# Mutational analysis of a nanobody designed against a DUF6894 protein

Target, a DUF6894 domain-containing protein from Methylobacterium durans: MKTPRYFIDLHDGSGLLRDDEGFELPDEEAARGKLTSILGRVAREFLPDTDQQVFTAAVRDQTGKVILRARLSLEVERTN

Starting nanobody (VHH), numbered sequentially along the chain: DVQLVESGGGLVQPGGSLRLSCAASGDFSHILSMGWYRQAPGKQRELVATILITSSTKYADSVKGRFTISRDNAKNTVYLQMNSLRPEDTAVYYCNADNIGPPSGDEDYWGQGTLVTVSS

Co-folded model of the target and the binder:
């Protein structure tokens, strides 16, 4: 087995998940896709009930190095 | 393949308490969220509570202050503590899990439901 393993940490303002299990993914592009998929699914579940939210996530490689970071934020402004 | 097994439903008097459990088993890697929905006869299924893997929680307004969701990530199990139960809480309660699986296996899973009846 030669598939790299990537670890995806998530922070949502209330807590931090450190991913100790990881995902077997073929390359950084696949890891980026998994990162954005996780952010999208989290946003879908929680954004409908908030006017302001920030989610951040990071991909770590097997050496523990953070190789990608992403931020997804929502701000809803009420206007008259 | 992921299975959700619910337990803890039953008949209880108004003002009583019940604790529901839902355990996930099968071929999965990460459960991103778990939660509870309910459906009373003739009504649409509605969200009761959900908990993210980060421990962030969300509740329906109708249950805030009475119900508490919690999660044991090591066991992939979610719990719903239901206090101060009312007749309008009577419904079939469904467990839900949003699984981030192997590269080809991201799926939303549902249990078969457990009946909660609140009546004197």

The target site combined a helical face bearing Lys34, Ile38, Arg41, Val42, Glu45 and Phe46 with neighboring strands and loops. The binder's CDR1 reached from the target's Asp19–Phe23 loop to the helix, CDR2 covered target Leu10, Asp12, Phe46 and Asp49, and CDR3 lay along target Lys34, Ile38 and Arg41.

All structures were predicted, and each outcome came from comparing computed interfaces rather than from measurement. Each mutant was made from the baseline, the best design at that point.

1. Relative to the starting design, S29H was predicted to favor complex formation and was carried forward. Binder Ser29 had only grazed target Glu21, whereas His29 lay against Glu21, Gly22 and Phe23. The larger ring probably covered this loop better, although binder His30 gave up its packing against Glu21 and Phe23.

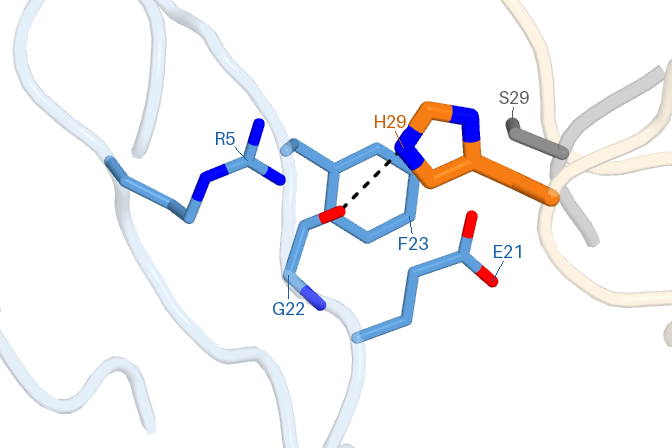
S29H beside target Glu21, Gly22 and Phe23, with the old side chain in gray, the new one in orange and target residues in blue. The close-ups each come from a single predicted structure, whose polar contacts are dashed; the text follows the consensus of the predictions, so the two can differ.

2. L32E fell far below the baseline in predicted binding. Binder Leu32 had rested against target Val42, and the mutant could not be placed reliably on the target. The likely cause was the cost of burying a carboxylate against a nonpolar surface.

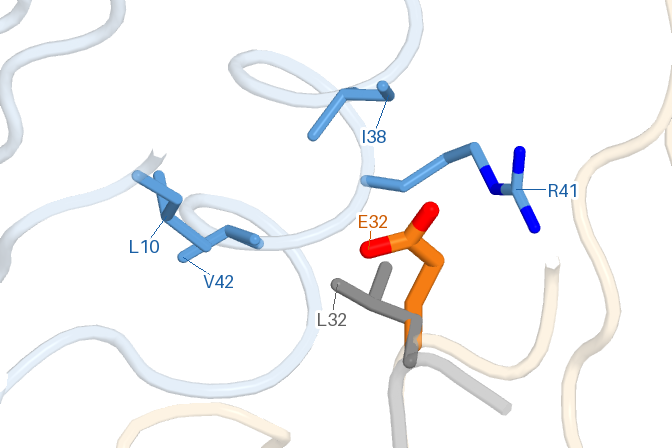
L32E laid onto the earlier design's pose, with target Leu10, Ile38, Arg41 and Val42.

3. Taken on its own, S33I appeared to favor binding in the model and was retained. Binder Ser33 had hydrogen-bonded to target Glu45, while Ile33 packed against both Glu45 and Phe46. Binder Lys58 also gained a salt bridge to Glu45, so the interface may have added nonpolar contact while keeping that carboxylate paired.

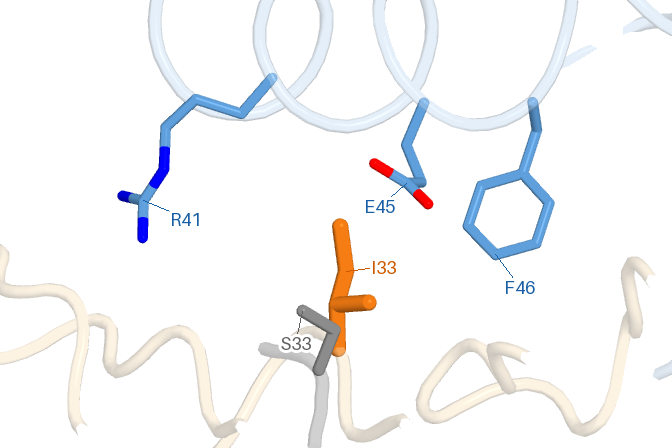
S33I with target Arg41, Glu45 and Phe46.

4. With L32I/T57I/I100T, the binder was predicted to underperform the baseline. Binder Leu32 had packed against target Ile38, Arg41 and Val42, but Ile32 only brushed Leu10, Leu17 and Val42. Binder position 57 stayed marginal, and Thr100 kept target Ile38 but lost Phe23. A poorer fit of the β-branched Ile32 was plausible, though the mutations were not separated.

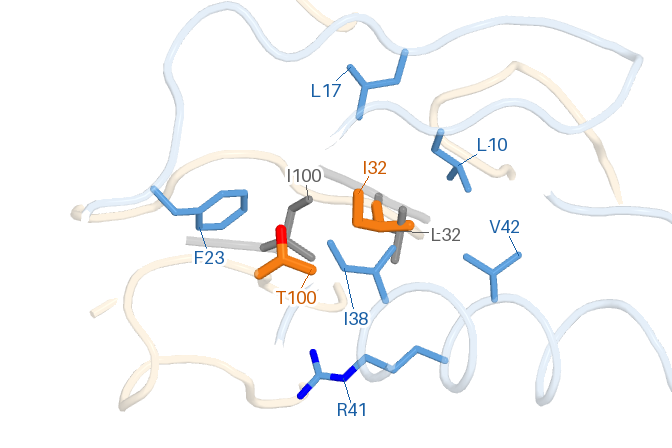
I100T and L32I with target Phe23, Ile38, Arg41 and Val42.

5. P103T seemed to leave modelled complex formation unaffected and was not kept. Packing of binder Pro103 against target Leu25 gave way to a hydrogen bond from the Thr103 backbone to target Lys34, apparently an even exchange.

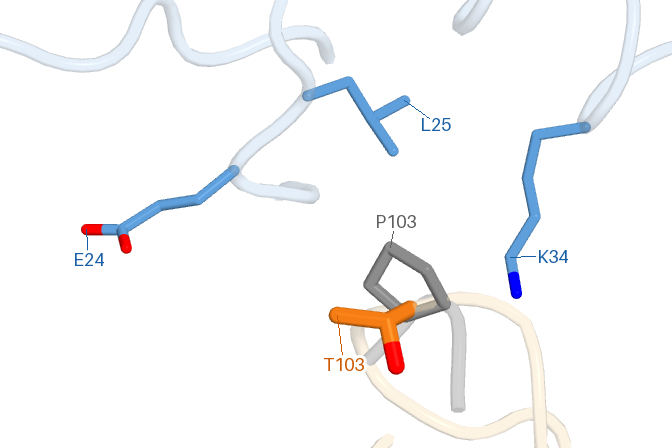
P103T with target Glu24, Leu25 and Lys34.

6. The set H29Y/L32K/S56D stood far below the baseline in the prediction. No dependable binding arrangement emerged. In the baseline, binder His29 had met the target's Glu21–Phe23 loop, Leu32 its helix, and Ser56 its Asp12 and Ser14. A buried charge at binder position 32 or repulsion between Asp56 and target Asp12 could have been responsible, and a role for the bulkier Tyr29 was not excluded.

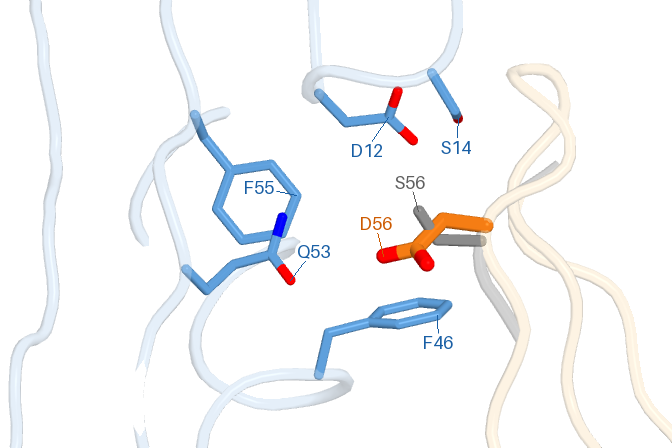
S56D with target Asp12, Ser14 and Phe46.

7. S56T alone appeared to favor predicted binding and entered the baseline. Binder Thr56 preserved the serine's hydrogen bonds to target Asp12 and Ser14 and added packing against Phe46, while binder Leu52 gained contact with target Leu10. The extra methyl group probably supplied nonpolar contact without displacing the hydroxyl.

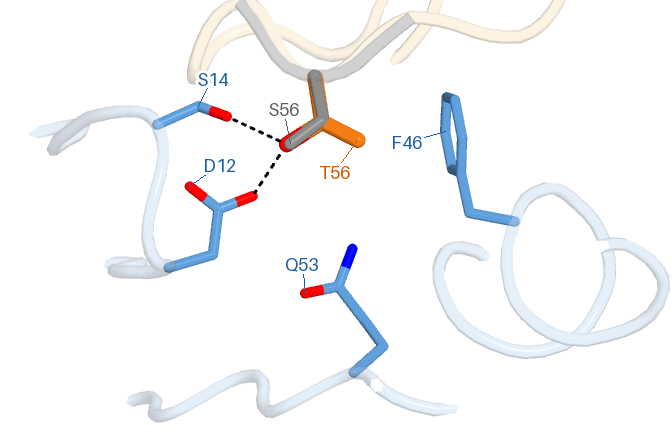
S56T with target Asp12, Ser14 and Phe46.

8. The I53V/K58R/D106E mutant was computed to outperform the baseline and replaced it. Binder Val53 contacted target Leu17 as isoleucine had. Binder Arg58 kept the lysine's hydrogen bond to the target Glu45 backbone, its Phe46 contact and its Asp49 salt bridge, and it reached Pro48 but lost the Glu45 salt bridge. Binder Asp106 had by then no consistent partner, whereas Glu106 hydrogen-bonded to target Ser37. The longer side chains may have helped, but no single mutation could be credited.

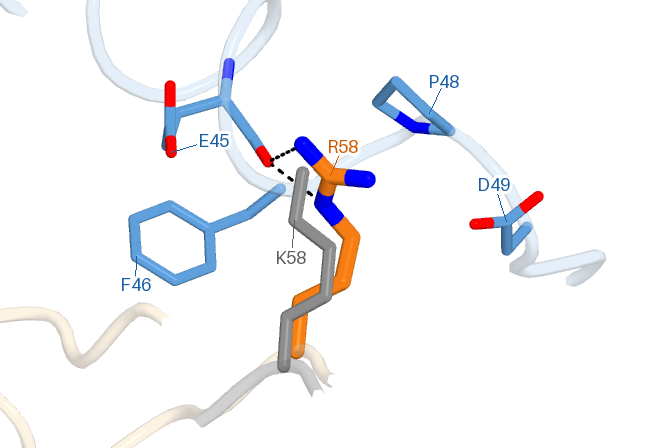
K58R with target Glu45, Phe46, Pro48 and Asp49.

9. Relative to the baseline, D98V/I100T was predicted to favor complex formation, and both mutations were kept. Binder Val98 still lay against target Arg41 but lacked the aspartate's salt bridge. Binder Thr100 retained target Ile38 and lost Phe23, which binder His30 picked up. The backbones of binder Thr100 and Gly105 gained hydrogen bonds to target Lys34, suggesting that CDR3 had settled more favorably. I100T had also been part of mutant 4, so a combination's outcome said little about each member.

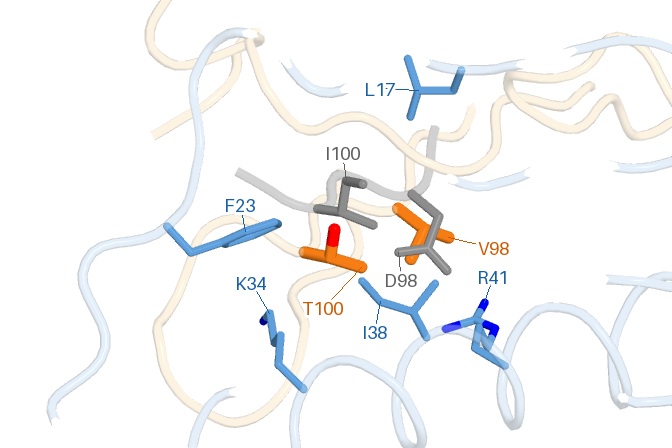
I100T and D98V with target Phe23, Lys34, Ile38 and Arg41.

10. The pair R58Y/E106W underperformed the baseline by a wide computed margin. Binder Tyr58 kept contact with target Phe46 but lost the Glu45 backbone hydrogen bond and the Asp49 salt bridge. Binder Glu106, which in this baseline paired with target Arg41 and Arg44, became a tryptophan contacting Ser37, Ile38 and Arg41. Aromatic contacts apparently could not replace the charge pairing at the two sites together.

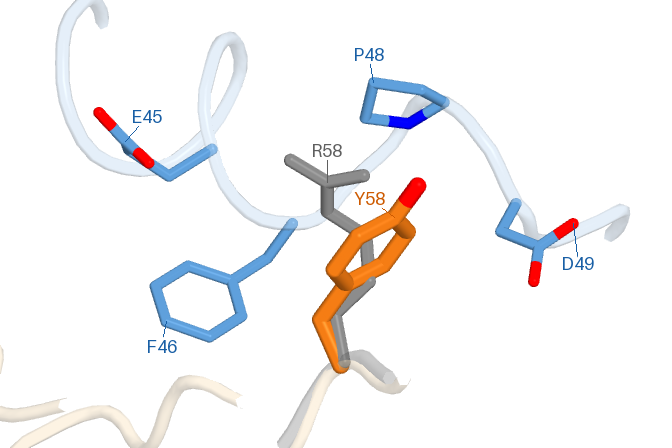
R58Y with target Glu45, Phe46, Pro48 and Asp49.

11. On its own, R58A appeared to disfavor binding in the model. Binder Ala58 touched target Phe46 and Asp49 but made neither of the arginine's polar interactions. Binder Lys64 formed a salt bridge to Asp49 instead, while binder Asp61 brought a like charge close to it, and this arrangement seemed a poor substitute.

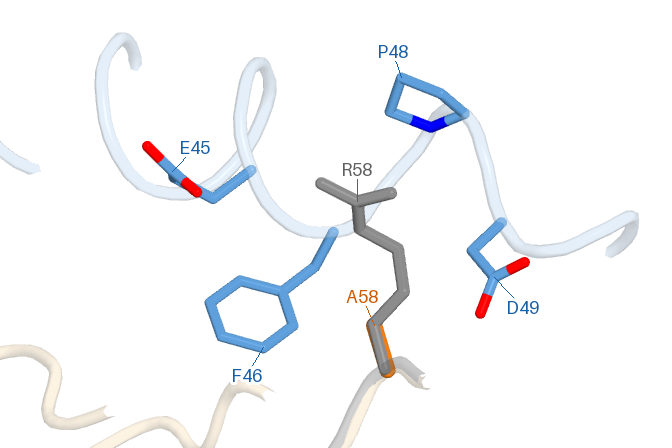
R58A with target Glu45, Phe46, Pro48 and Asp49.

12. With E106N, the binder was predicted to perform like the baseline, which stayed in place. Binder Asn106 lost the salt bridges to target Arg41 and Arg44, but still packed against Arg41 and hydrogen-bonded to the Ser37 backbone. The charge thus seemed dispensable, perhaps because new contacts, including one between binder Thr50 and target Glu45, compensated.

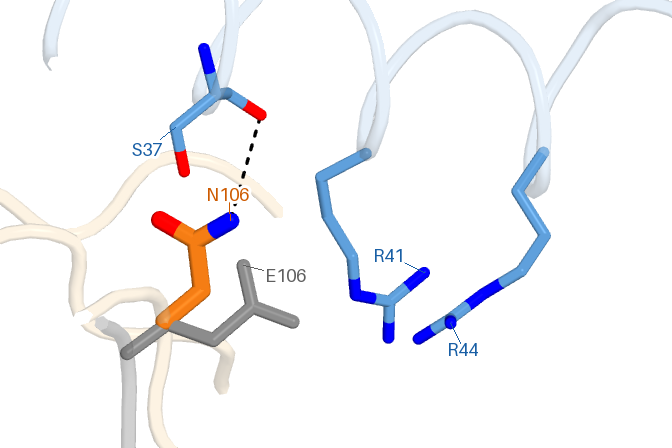
E106N with target Ser37, Arg41 and Arg44.

13. P102A/G105D/D108V left predicted complex formation essentially unchanged and was not adopted. Binder positions 102 and 105 lost their backbone hydrogen bonds to target Lys34, and position 108 lost its salt bridge to target Arg41. Either these contacts contributed little, or new hydrogen bonds from binder His29 to target Asp19 and Gly22 offset their loss.

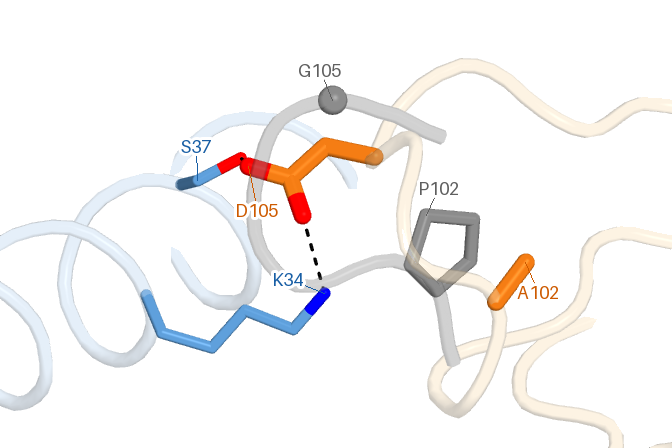
G105D and P102A with target Lys34 and Ser37.

14. R58N ranked below the baseline in predicted binding. Binder Asn58 kept the hydrogen bond to the target Glu45 backbone and the Phe46 contact, but lost the salt bridge to Asp49, which again lay near binder Asp61. A backbone hydrogen bond between binder Thr54 and target Gly15 also disappeared. Together with R58A, this pointed to the value of a long, positive side chain here.

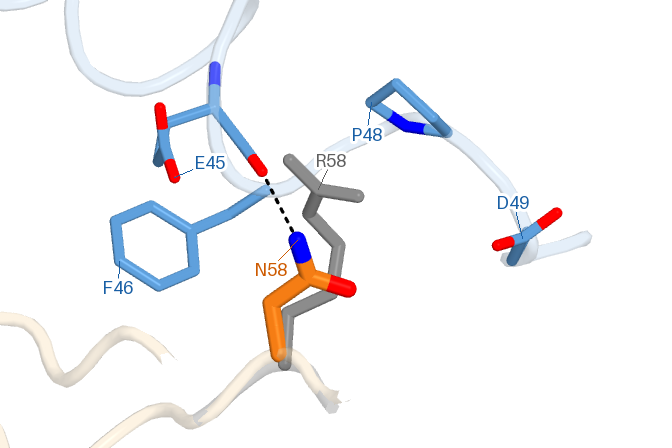
R58N with target Glu45, Phe46, Pro48 and Asp49.

15. Taken alone, T50S appeared binding-neutral in the model and was not retained. Binder Ser50 kept the threonine's contact with target Phe46 and added packing and a hydrogen bond with Glu45. The contacts did not explain why no gain followed.

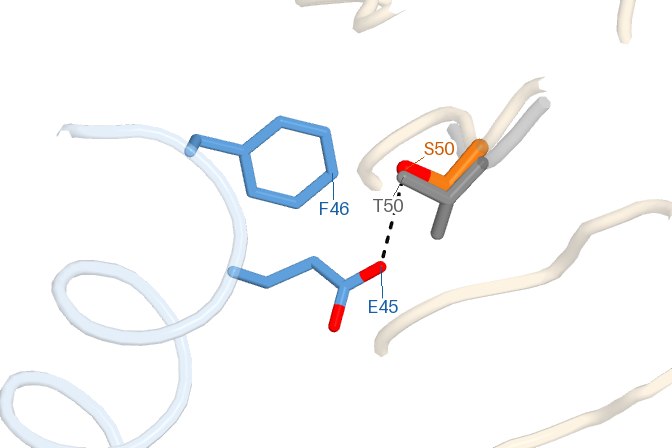
T50S with target Glu45 and Phe46.

16. The I33L mutant was predicted to underperform the baseline. Binder Leu33 remained against target Glu45 but lost the isoleucine's contact with Phe46. Serine had also lacked that contact, suggesting that a shape able to meet the ring mattered more than hydrophobicity alone.

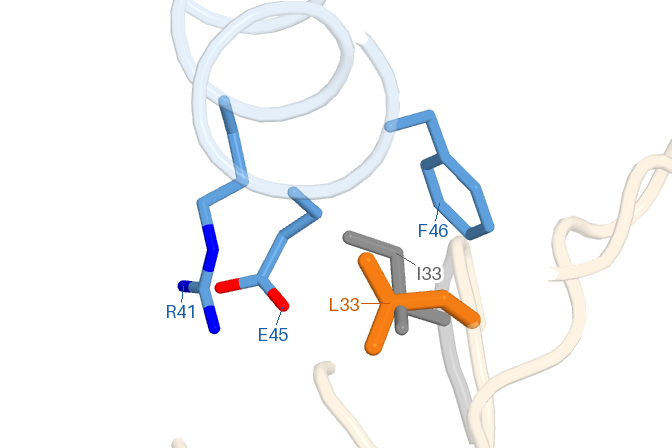
I33L with target Arg41, Glu45 and Phe46.

17. Relative to the baseline, I51G seemed to leave computed complex formation unaffected and was not kept. Binder Ile51 and Gly51 both made only glancing contact with target Phe46. Several contacts shifted elsewhere, but this side chain probably contributed little to the interface itself.

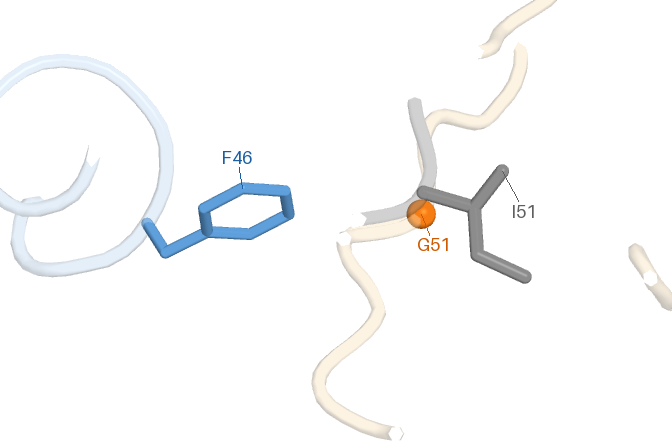
I51G with target Phe46.

The best design overall was mutant 9, which carried S29H/S33I/I53V/S56T/K58R/D98V/I100T/D106E. Its interface was modelled with confidence, and its predicted binding ranked far above that of the starting nanobody.

Final sequence: DVQLVESGGGLVQPGGSLRLSCAASGDFHHILIMGWYRQAPGKQRELVATILVTSTTRYADSVKGRFTISRDNAKNTVYLQMNSLRPEDTAVYYCNAVNTGPPSGEEDYWGQGTLVTVSS

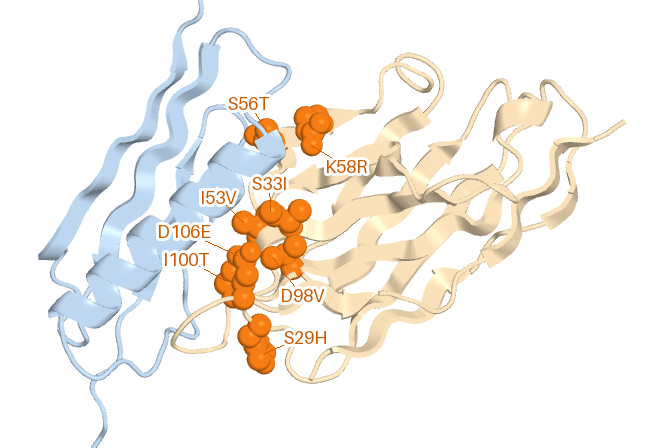
The final complex, with the target in pale blue, the binder in pale orange and side chains that differ from the start as orange spheres.

The predictions favored a closely fitted nonpolar center: binder Leu32 against target Ile38, Arg41 and Val42, and binder Ile33, Leu52 and Thr56 around target Phe46. At binder position 56 they favored a small hydroxyl-bearing residue that bonded to target Asp12 and Ser14, preferably threonine. At position 58 they favored a long cation able to reach target Asp49, and at position 29 a histidine against the target's Glu21 loop. CDR3 was more tolerant, with the salt bridges from binder positions 106 and 108 each appearing replaceable. The changes to avoid were a charge at binder position 32, leucine in place of Ile33 and loss of the positive charge at 58. Isoleucine at 32 and an acid at 56 were also suspect, although each was tested only in combination.